The target is ribosomal RNA small subunit methyltransferase G from Sphingomonas.

Target sequence: MTEDEAKAWIEERFGLGGVAAMAAFAAIVLGETRQQNLIAPSTIDAIWSRHIVDSAQLIGFAGDEKDNRWIDIGSGAGFPGLVVAALTEREVWLVEPRKRRAAFLAETAATLGIGDRTHVVCGRIENMRQTAGIISARAVGPLTELFGWARDCSTPDTRWILPKGRSAREEVATAEREWHGVFHVEHSLTDPDSLIVLASEVSRR

Starting nanobody, numbered sequentially along the chain: QVQLQESGGGLVQAGGSLRLSCAASGSISSNYLPGWYRQAPGKQREFVAISYENFTYYAGSVKGRFTISRDNAKNTVYLQMNSLEPEDTAVYYCNVISRSGEYWGQGTQVTVSA

Predicted starting complex, target first:
């Protein structure tokens, strides 16, 4: 996916207002990433495909759930959490233990005009008691541990939307030894070798 | 092919005001996103303002002092800069994002003296 194709993809699904929000967000990330490592340097010239569309595609797996709350674990630079917050009307919690990253997320949400429905939690997910209809996490840890860490912020109705690499099917198999649930694995739009784990009805065996 | 030409830069004392203009020439689709960016010496290009209809995004450092606007009949984008500070000194670039591509102007220098 080229950068121009990624911008067209955002416009088709979220309108020019979505492209405007993502252009502002991309510029903010690109300005900050030299002062703290927000995104890999190899992806700077591909921020629209490798980060923006890579995040925004997760919105398509959000369904008709009644709970509009979304928790993004290990938000880092705000992918996917700030993308979801900017492109939808959802209430979003961004969980980030690093103080400087959490400050960046809060400032960015204010600049994007979404501060009233974006909640930055500077801390660990294990200490969070807010529940949500959707939980996302990009590059946080193995599925088995993630379900345990986030158990107090999930319910059986929570949908998990979890970007993973090539090992996603193996991680699901390992997680099923300890966890009941309905699991699906989908291909990413931005990388055919990247996989997205969709989980629901997750509970400890 | 779109060409963007900035104008209105110059030297101004702190507390002063300038209005930058960006005239677009060539063919632009009816759907486009104008913006302003700036680059100070030895620094990266940074976001200043982006506008689409009723949506306007400003960098925190300029919010409340700068205003982006556009005149679609003249195919022109403006940046009104008030209460200028020495840290606003930079080359200011006009940017347009459209379905046909992303376009940049050559830049106009703004210098704010103490």
């Amino acid at each position: 996916m080229t950068e121009d194709e990624a911008k067209a993809w955002i416009e088709e699904r979220f309108g020019l207002g979505g492209v405007a929000a993502m252009a502002a967000f991309a510029a903010i990330v690109l300005g900050e990433t030299r002062q703290q490592n927000l995104i890999a340097p190899s992806t700077i010239d591909a921020i629209w495909s490798r980060h923006i569309v890579d995040s925004a595609q997760l919105i398509g797996f959000a369904g008709d759930e009644k709970d509009n709350r979304w928790i993004d674990i290990g938000s880092g630079a705000g992918f996917p959490g700030l993308v979801v917050a900017a492109l939808t009307e959802r209430e979003v919690w961004l969980v980030e233990p690093r103080k400087r990253r959490a400050a960046f997320l809060a400032e960015t949400a204010a600049t994007l005009g979404i501060g009233d429905r974006t909640h930055v939690v500077c801390g660990r997910i294990e200490n969070m008691r807010q529940t949500a209809g959707i939980i996302s996490a990009r590059a946080v840890g193995p599925l088995t541990e993630l379900f345990g860490w986030a158990r107090d912020c999930s319910t059986p109705d929570t949908r998990w939307i979890l970007p993973k690499g090539r090992s996603a099917r193996e991680e699901v198999a390992t997680a099923e030894r300890e966890w009941h649930g309905v699991f699906h694995v989908e291909h990413s739009l931005t990388d055919p070798d990247s996989l997205i784990v969709l989980a629901s009805e997750v509970s400890r065996r | 092919q779109v060409q963007l030409q900035e104008s209105g830069g110059g030297l101004v004392q702190a507390g002063g005001s300038l209005r930058l203009s960006c005239a677009a020439s060539g063919s632009i689709s009816s759907n486009y996103l104008p913006g302003w960016y700036r680059q100070a010496p030895g620094k990266q290009r940074e976001f200043v303002a982006i506008s689409y209809e009723n949506f306007t995004y400003y960098a925190g450092s300029v919010k409340g002092r700068f205003t982006i606007s556009r005149d679609n009949a003249k195919n022109t984008v403006y940046l009104q800069m008030n209460s200028l500070e020495p840290e606003d000194t930079a080359v200011y670039y006009c940017n347009v994002i459209s379905r046909s591509g992303e376009y940049w102007g050559q830049g106009t220098q703004v210098t704010v003296s103490a």

All structures and outcomes here come from computational prediction and scoring, and none has been confirmed by experiment.

The first candidate changes R to H at position 99, in the binder's CDR3, where the arginine lies against target E11 and forms a salt bridge with it. The mutation is expected to hurt greatly. The variant has no reliable predicted pose, perhaps because histidine, shorter and mostly uncharged, is a poor partner for the glutamate.

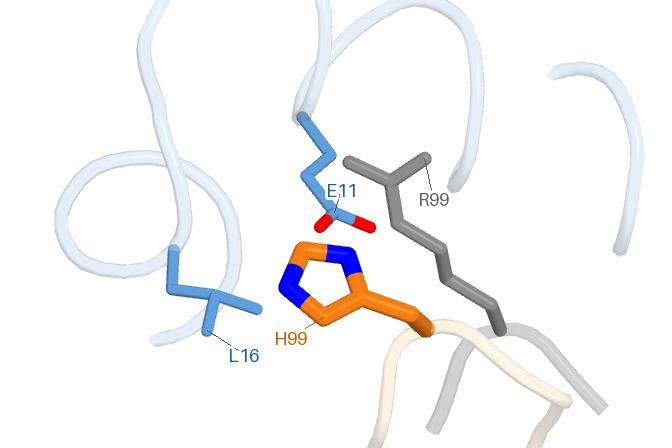
R to H at position 99, with the old side chain in gray, the new one in orange, and target E11 and L16 in blue. In every panel, a dashed line is a polar contact in that particular model; the discussion ignores those that don't recur across predictions.

In CDR1, Y to N at position 32 replaces a tyrosine that only grazes target L16. The score is essentially unchanged, and the starting design remains the running best. Asparagine grazes the same leucine, suggesting that the ring contributes little.

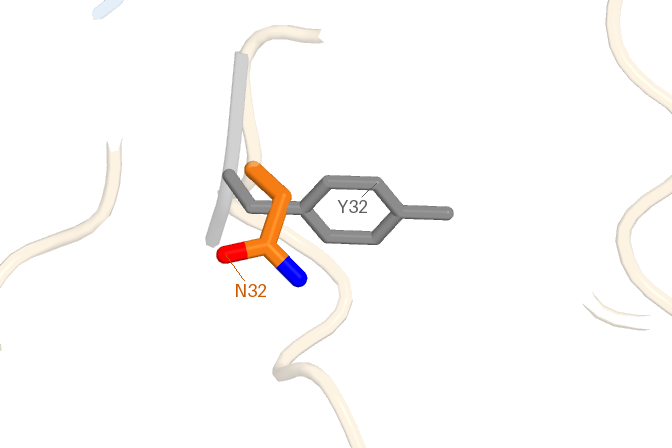
Y to N at position 32, with no target residue near enough to draw.

F to R at position 55 alters a CDR2 residue in marginal contact with target G17. This candidate is far superior by the score and becomes the running best. The arginine's contact with G17 is just as marginal, so the contacts do not explain the gain.

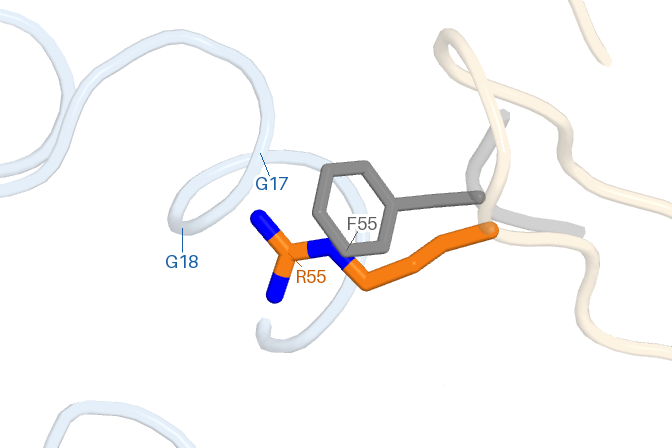
F to R at position 55, near target G17 and G18.

Also in CDR2, binder Y57 rests on a nonpolar patch formed by target A20, A21, A24 and L112. With Y to H at position 57, the nanobody is expected to be a much weaker binder. It cannot be placed with confidence, possibly because the polar imidazole is ill suited to a surface of methyl groups.

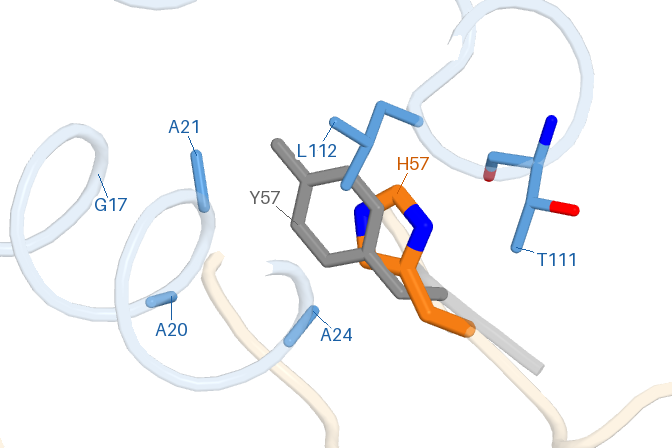
Y to H at position 57, with target G17, A20, A21, A24, T111 and L112.

I to K at position 50 replaces a CDR2 isoleucine seated on A20, A23 and A24 of a target helix. The result is far inferior by the score, and no dependable pose emerges. Burying a charge against three alanines would probably cost hydration with no compensating partner.

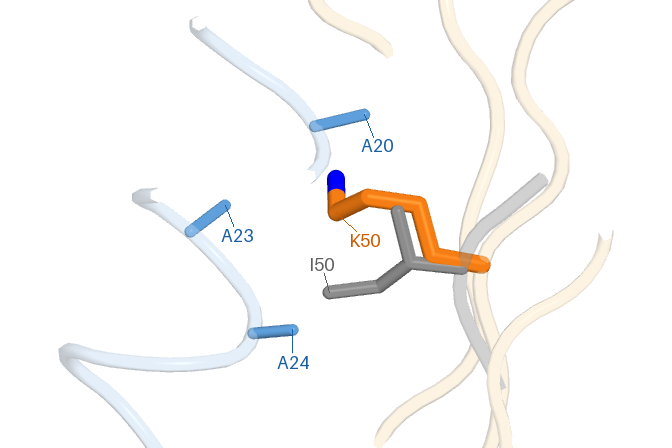
I to K at position 50, laid onto the earlier design's pose, with target A20, A23 and A24.

The next mutation, R to L at position 55, removes the arginine that skims target G17. It is expected to hurt. Leucine makes no consistent contact with the target, and this peripheral site may prefer a polar side chain to a hydrophobic leucine or phenylalanine.

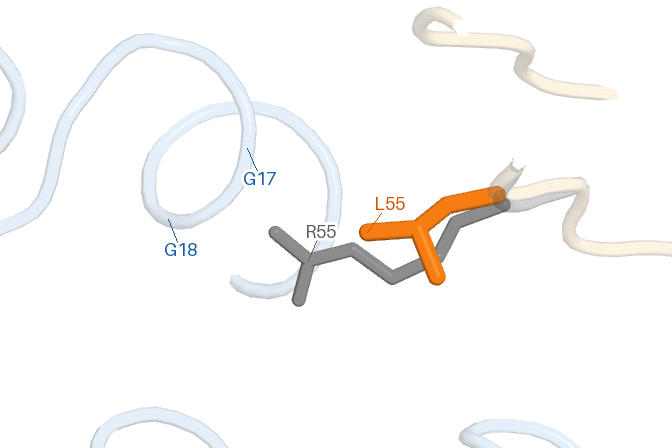
R to L at position 55, beside target G17 and G18.

In the running best, N31 of CDR1 only brushes target L16. Changing N to Y at position 31 gives a candidate that is inferior by the score. The larger ring gains no further hold on L16, and the contacts leave the loss unexplained.

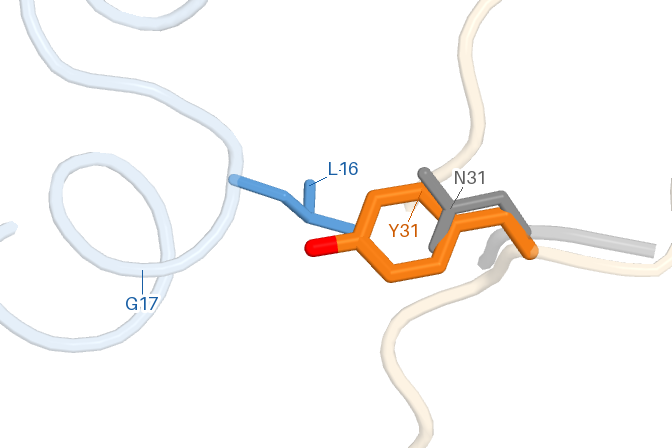
N to Y at position 31, near target L16 and G17.

Two mutations come together next: Y to H at position 32, where the tyrosine grazes target L16, and Y to D at position 52, where a CDR2 tyrosine lies on target L16 and G17. The pair is expected to make little difference and is not kept. Binder H32 still grazes L16, while D52 settles against target A20. Unless the two effects cancel, neither ring seems necessary.

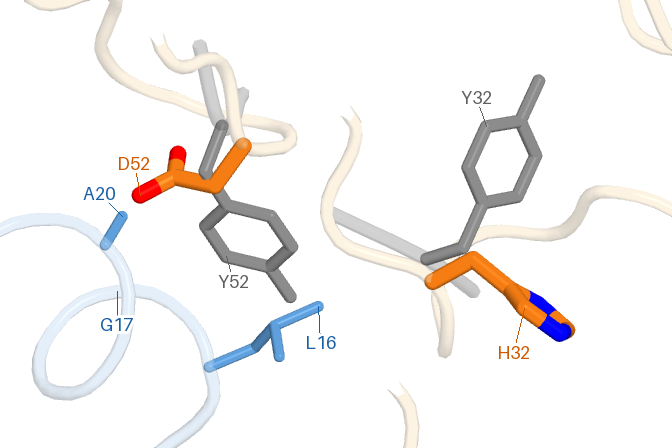
Y to D at position 52 and Y to H at position 32, with target L16, G17 and A20.

E to Y at position 102 replaces the CDR3 glutamate that forms a salt bridge with target K7. A much weaker binder is expected. The tyrosine leans on K7, and binder N31 gains contact with target L16, but this packing apparently cannot substitute for the charge pair.

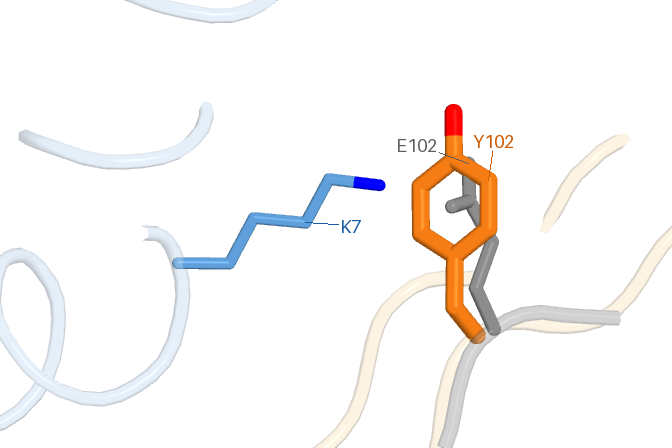
E to Y at position 102, beside target K7.

Y to K at position 52 exchanges the ring lying on target L16 and G17 for a flexible, positive chain. By the score, this candidate is far inferior, and its pose is uncertain. Since aspartate appears tolerated here, lysine's length or the sign of its charge may be responsible.

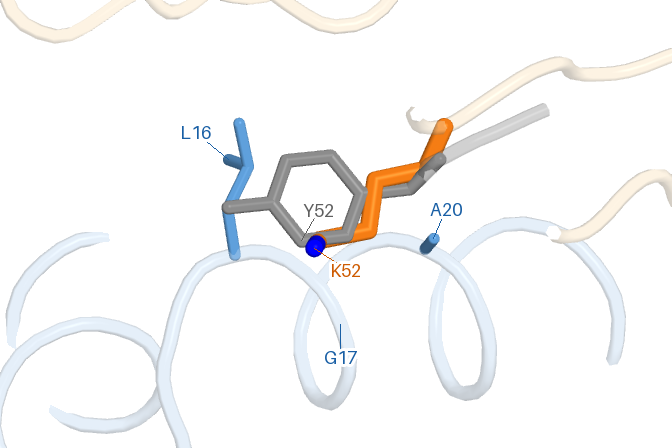
Y to K at position 52, with target L16, G17 and A20.

Y to G at position 52 removes that same ring from target L16 and G17 and leaves no side chain. The mutation is expected to help, and it joins R55 in the running best. Glycine only just reaches target A20. Less bulk, or greater backbone freedom, may let CDR2 fit more comfortably against the start of the helix.

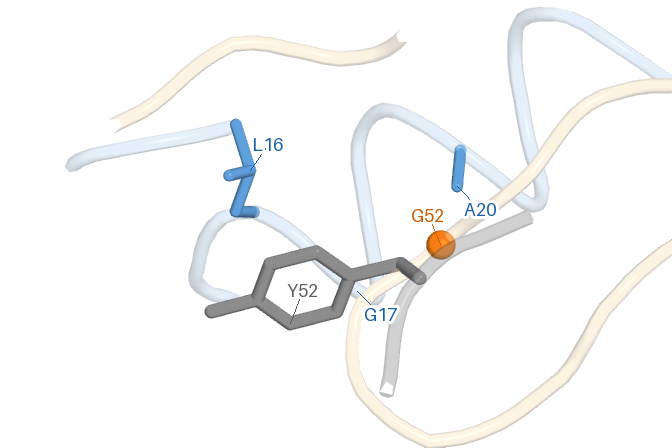
Y to G at position 52, near target L16, G17 and A20.

Binder I50 still sits on target A20, A23 and A24 when I to Y at position 50 is tried. The expected result is a far weaker binder, with no trustworthy pose. A plausible reading is that the space over these alanines accommodates a compact aliphatic group but not a long phenolic one.

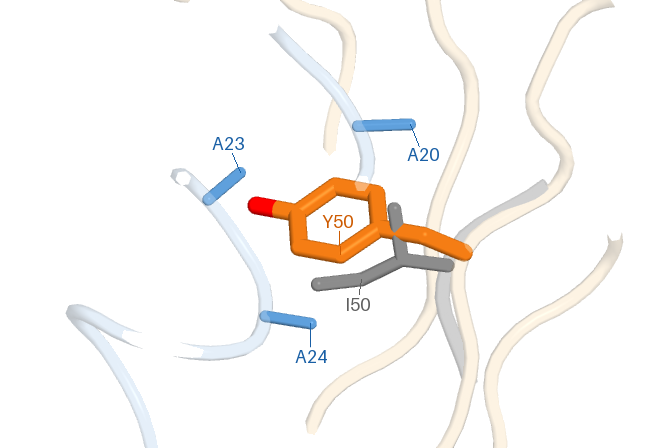
I to Y at position 50, with target A20, A23 and A24.

Another candidate combines Y to F at position 57, on target A20, A21, A24 and L112, with R to K at position 99, which pairs with target E11. It is superior by the score, and both mutations enter the running best. Phenylalanine keeps all four contacts, whereas lysine scarcely reaches E11. Binder R55 now lies against target G17 and hydrogen bonds to the backbone of target A86, while binder L33 loses target L16. Shedding a hydroxyl may suit the nonpolar patch, but neither mutation can be credited alone.

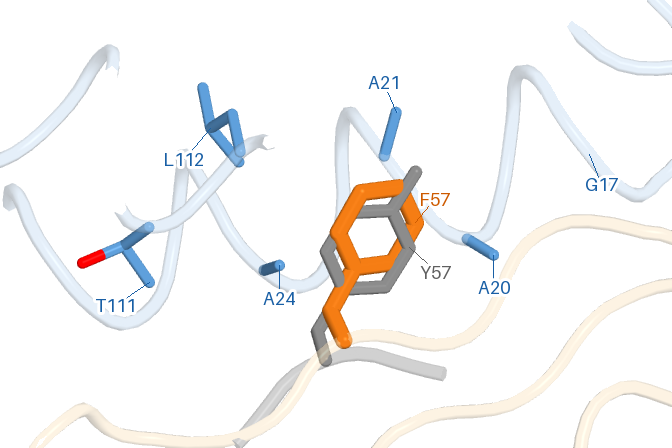
Y to F at position 57, among target G17, A20, A21, A24, T111 and L112.

L to E at position 33 alters a CDR1 residue resting on target V19 and A20, and comes with F to L at position 57, on the alanine patch and target L112. Together they are expected to hurt severely. The pose shifts: E33 meets target L16, G17 and A20, and L57 retains only L112. Binder Y37 replaces F47 on target A27, and the backbone of binder G42 hydrogen bonds to target R34. Binder I50 loses target A23, while R55 leaves target G17 and approaches the like charge of target R117. A carboxylate on a nonpolar surface may drive the disruption, though the two effects cannot be separated.

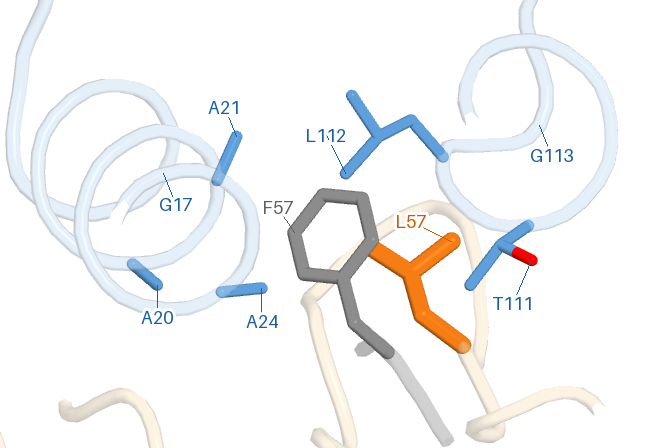
F to L at position 57, with target G17, A20, A21, A24, T111, L112 and G113.

F to V at position 57 puts a small branched group where the ring covers target A20, A21, A24 and L112. The score stays about level, so the running best keeps phenylalanine. Valine touches target A24 and T111, while binder L33 picks up target L16 and binder R55 picks up target A21. These neighbors may compensate for the missing ring.

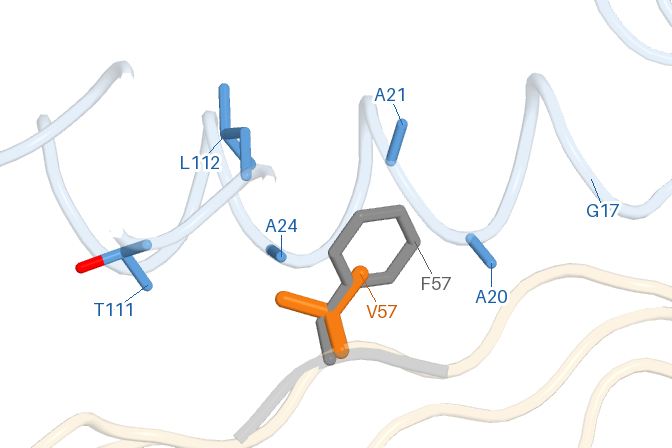
F to V at position 57, with target G17, A20, A21, A24, T111 and L112.

G to Y at position 52 restores the original residue where glycine lightly touches target L16, G17 and A20. This candidate is far inferior by the score. Tyrosine again lies on L16 and G17, but binder F47 loses target T111 and binder R55 loses its hydrogen bond to target A86. The ring seems to gain local contact at the expense of the wider fit.

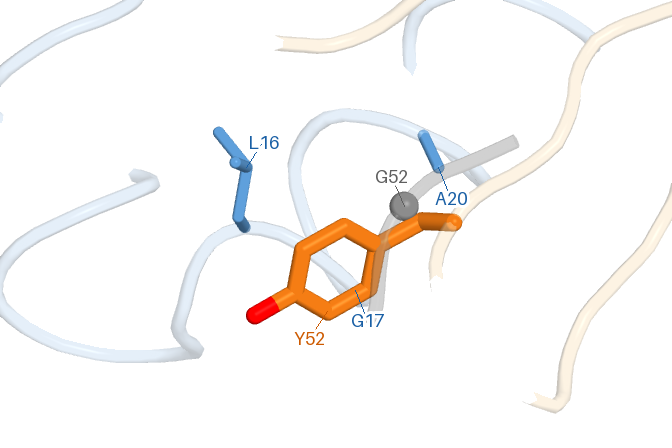
G to Y at position 52, beside target L16, G17 and A20.

R to L at position 55 is next paired with F to Y at position 57. The arginine engages target G17 and the A86 backbone, and the phenylalanine covers target A20, A21, A24 and L112. The combination is expected to be a weaker binder. Tyrosine keeps the ring's contacts, but leucine merely skims target L112 and G113. Binder L33 trades target V19 and A20 for L16, binder I97 reaches V19, and binder F47 loses target A24. The missing hydrogen bond probably contributes, and leucine at 55 has already fared poorly on its own.

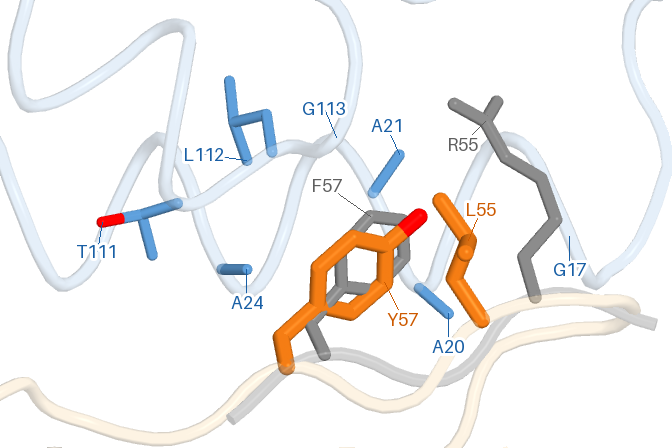
F to Y at position 57 and R to L at position 55, with target G17, A20, A21, A24, T111, L112 and G113.

G to R at position 52 introduces a long, positive side chain where glycine brushes target L16, G17 and A20. It is expected to hurt greatly. As with lysine, no credible pose is found, which is consistent with a site that disfavors bulk and perhaps positive charge.

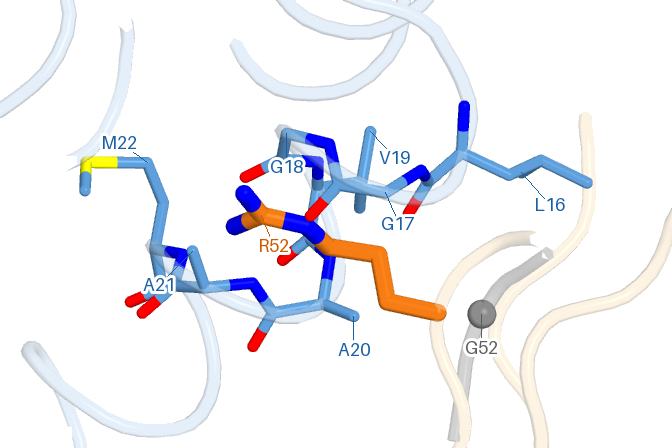
G to R at position 52, laid onto the earlier design's pose, with target residues L16 through M22.

The best design overall carries F to R at position 55, Y to G at position 52, Y to F at position 57 and R to K at position 99. It is far superior to the start by the score, and its interface is predicted with confidence.

Final sequence: QVQLQESGGGLVQAGGSLRLSCAASGSISSNYLPGWYRQAPGKQREFVAISGENRTFYAGSVKGRFTISRDNAKNTVYLQMNSLEPEDTAVYYCNVISKSGEYWGQGTQVTVSA

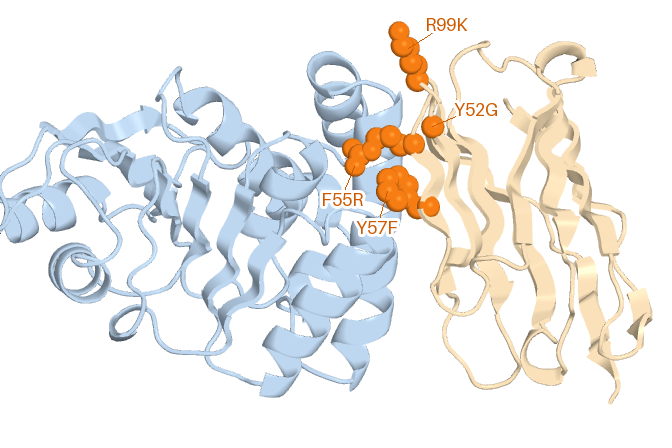
The final complex, with the target in pale blue, the binder in pale orange, and side chains that differ from the start as orange spheres.

Against this target, the predictions favor a nonpolar binder surface over the alanine-rich helix. Binder L33 covers target V19 and A20, I50 covers A20, A23 and A24, and F57 covers A20, A21, A24 and L112. Framework F47 extends the patch to target A27, I28 and T111. Position 50 prefers isoleucine to lysine or tyrosine, while position 57 accepts phenylalanine, tyrosine or valine. Position 52 does best with glycine, despite its sparse contacts.

Around this core, the predictions favor polar partners: binder R55 for the backbone of target A86, and binder E102 for target K7. Position 99, near target E11, appears to suit a long, positive side chain. Binder E53 hydrogen bonds to the backbone of target L16 and G17, and binder Q44 to target R34, though neither is tested by mutation. The predictions argue against charged or strongly polar groups on the alanine patch, long or bulky residues at 52, hydrophobic residues at 55, tyrosine at 31, histidine at 99, and giving up the charge pair at 102.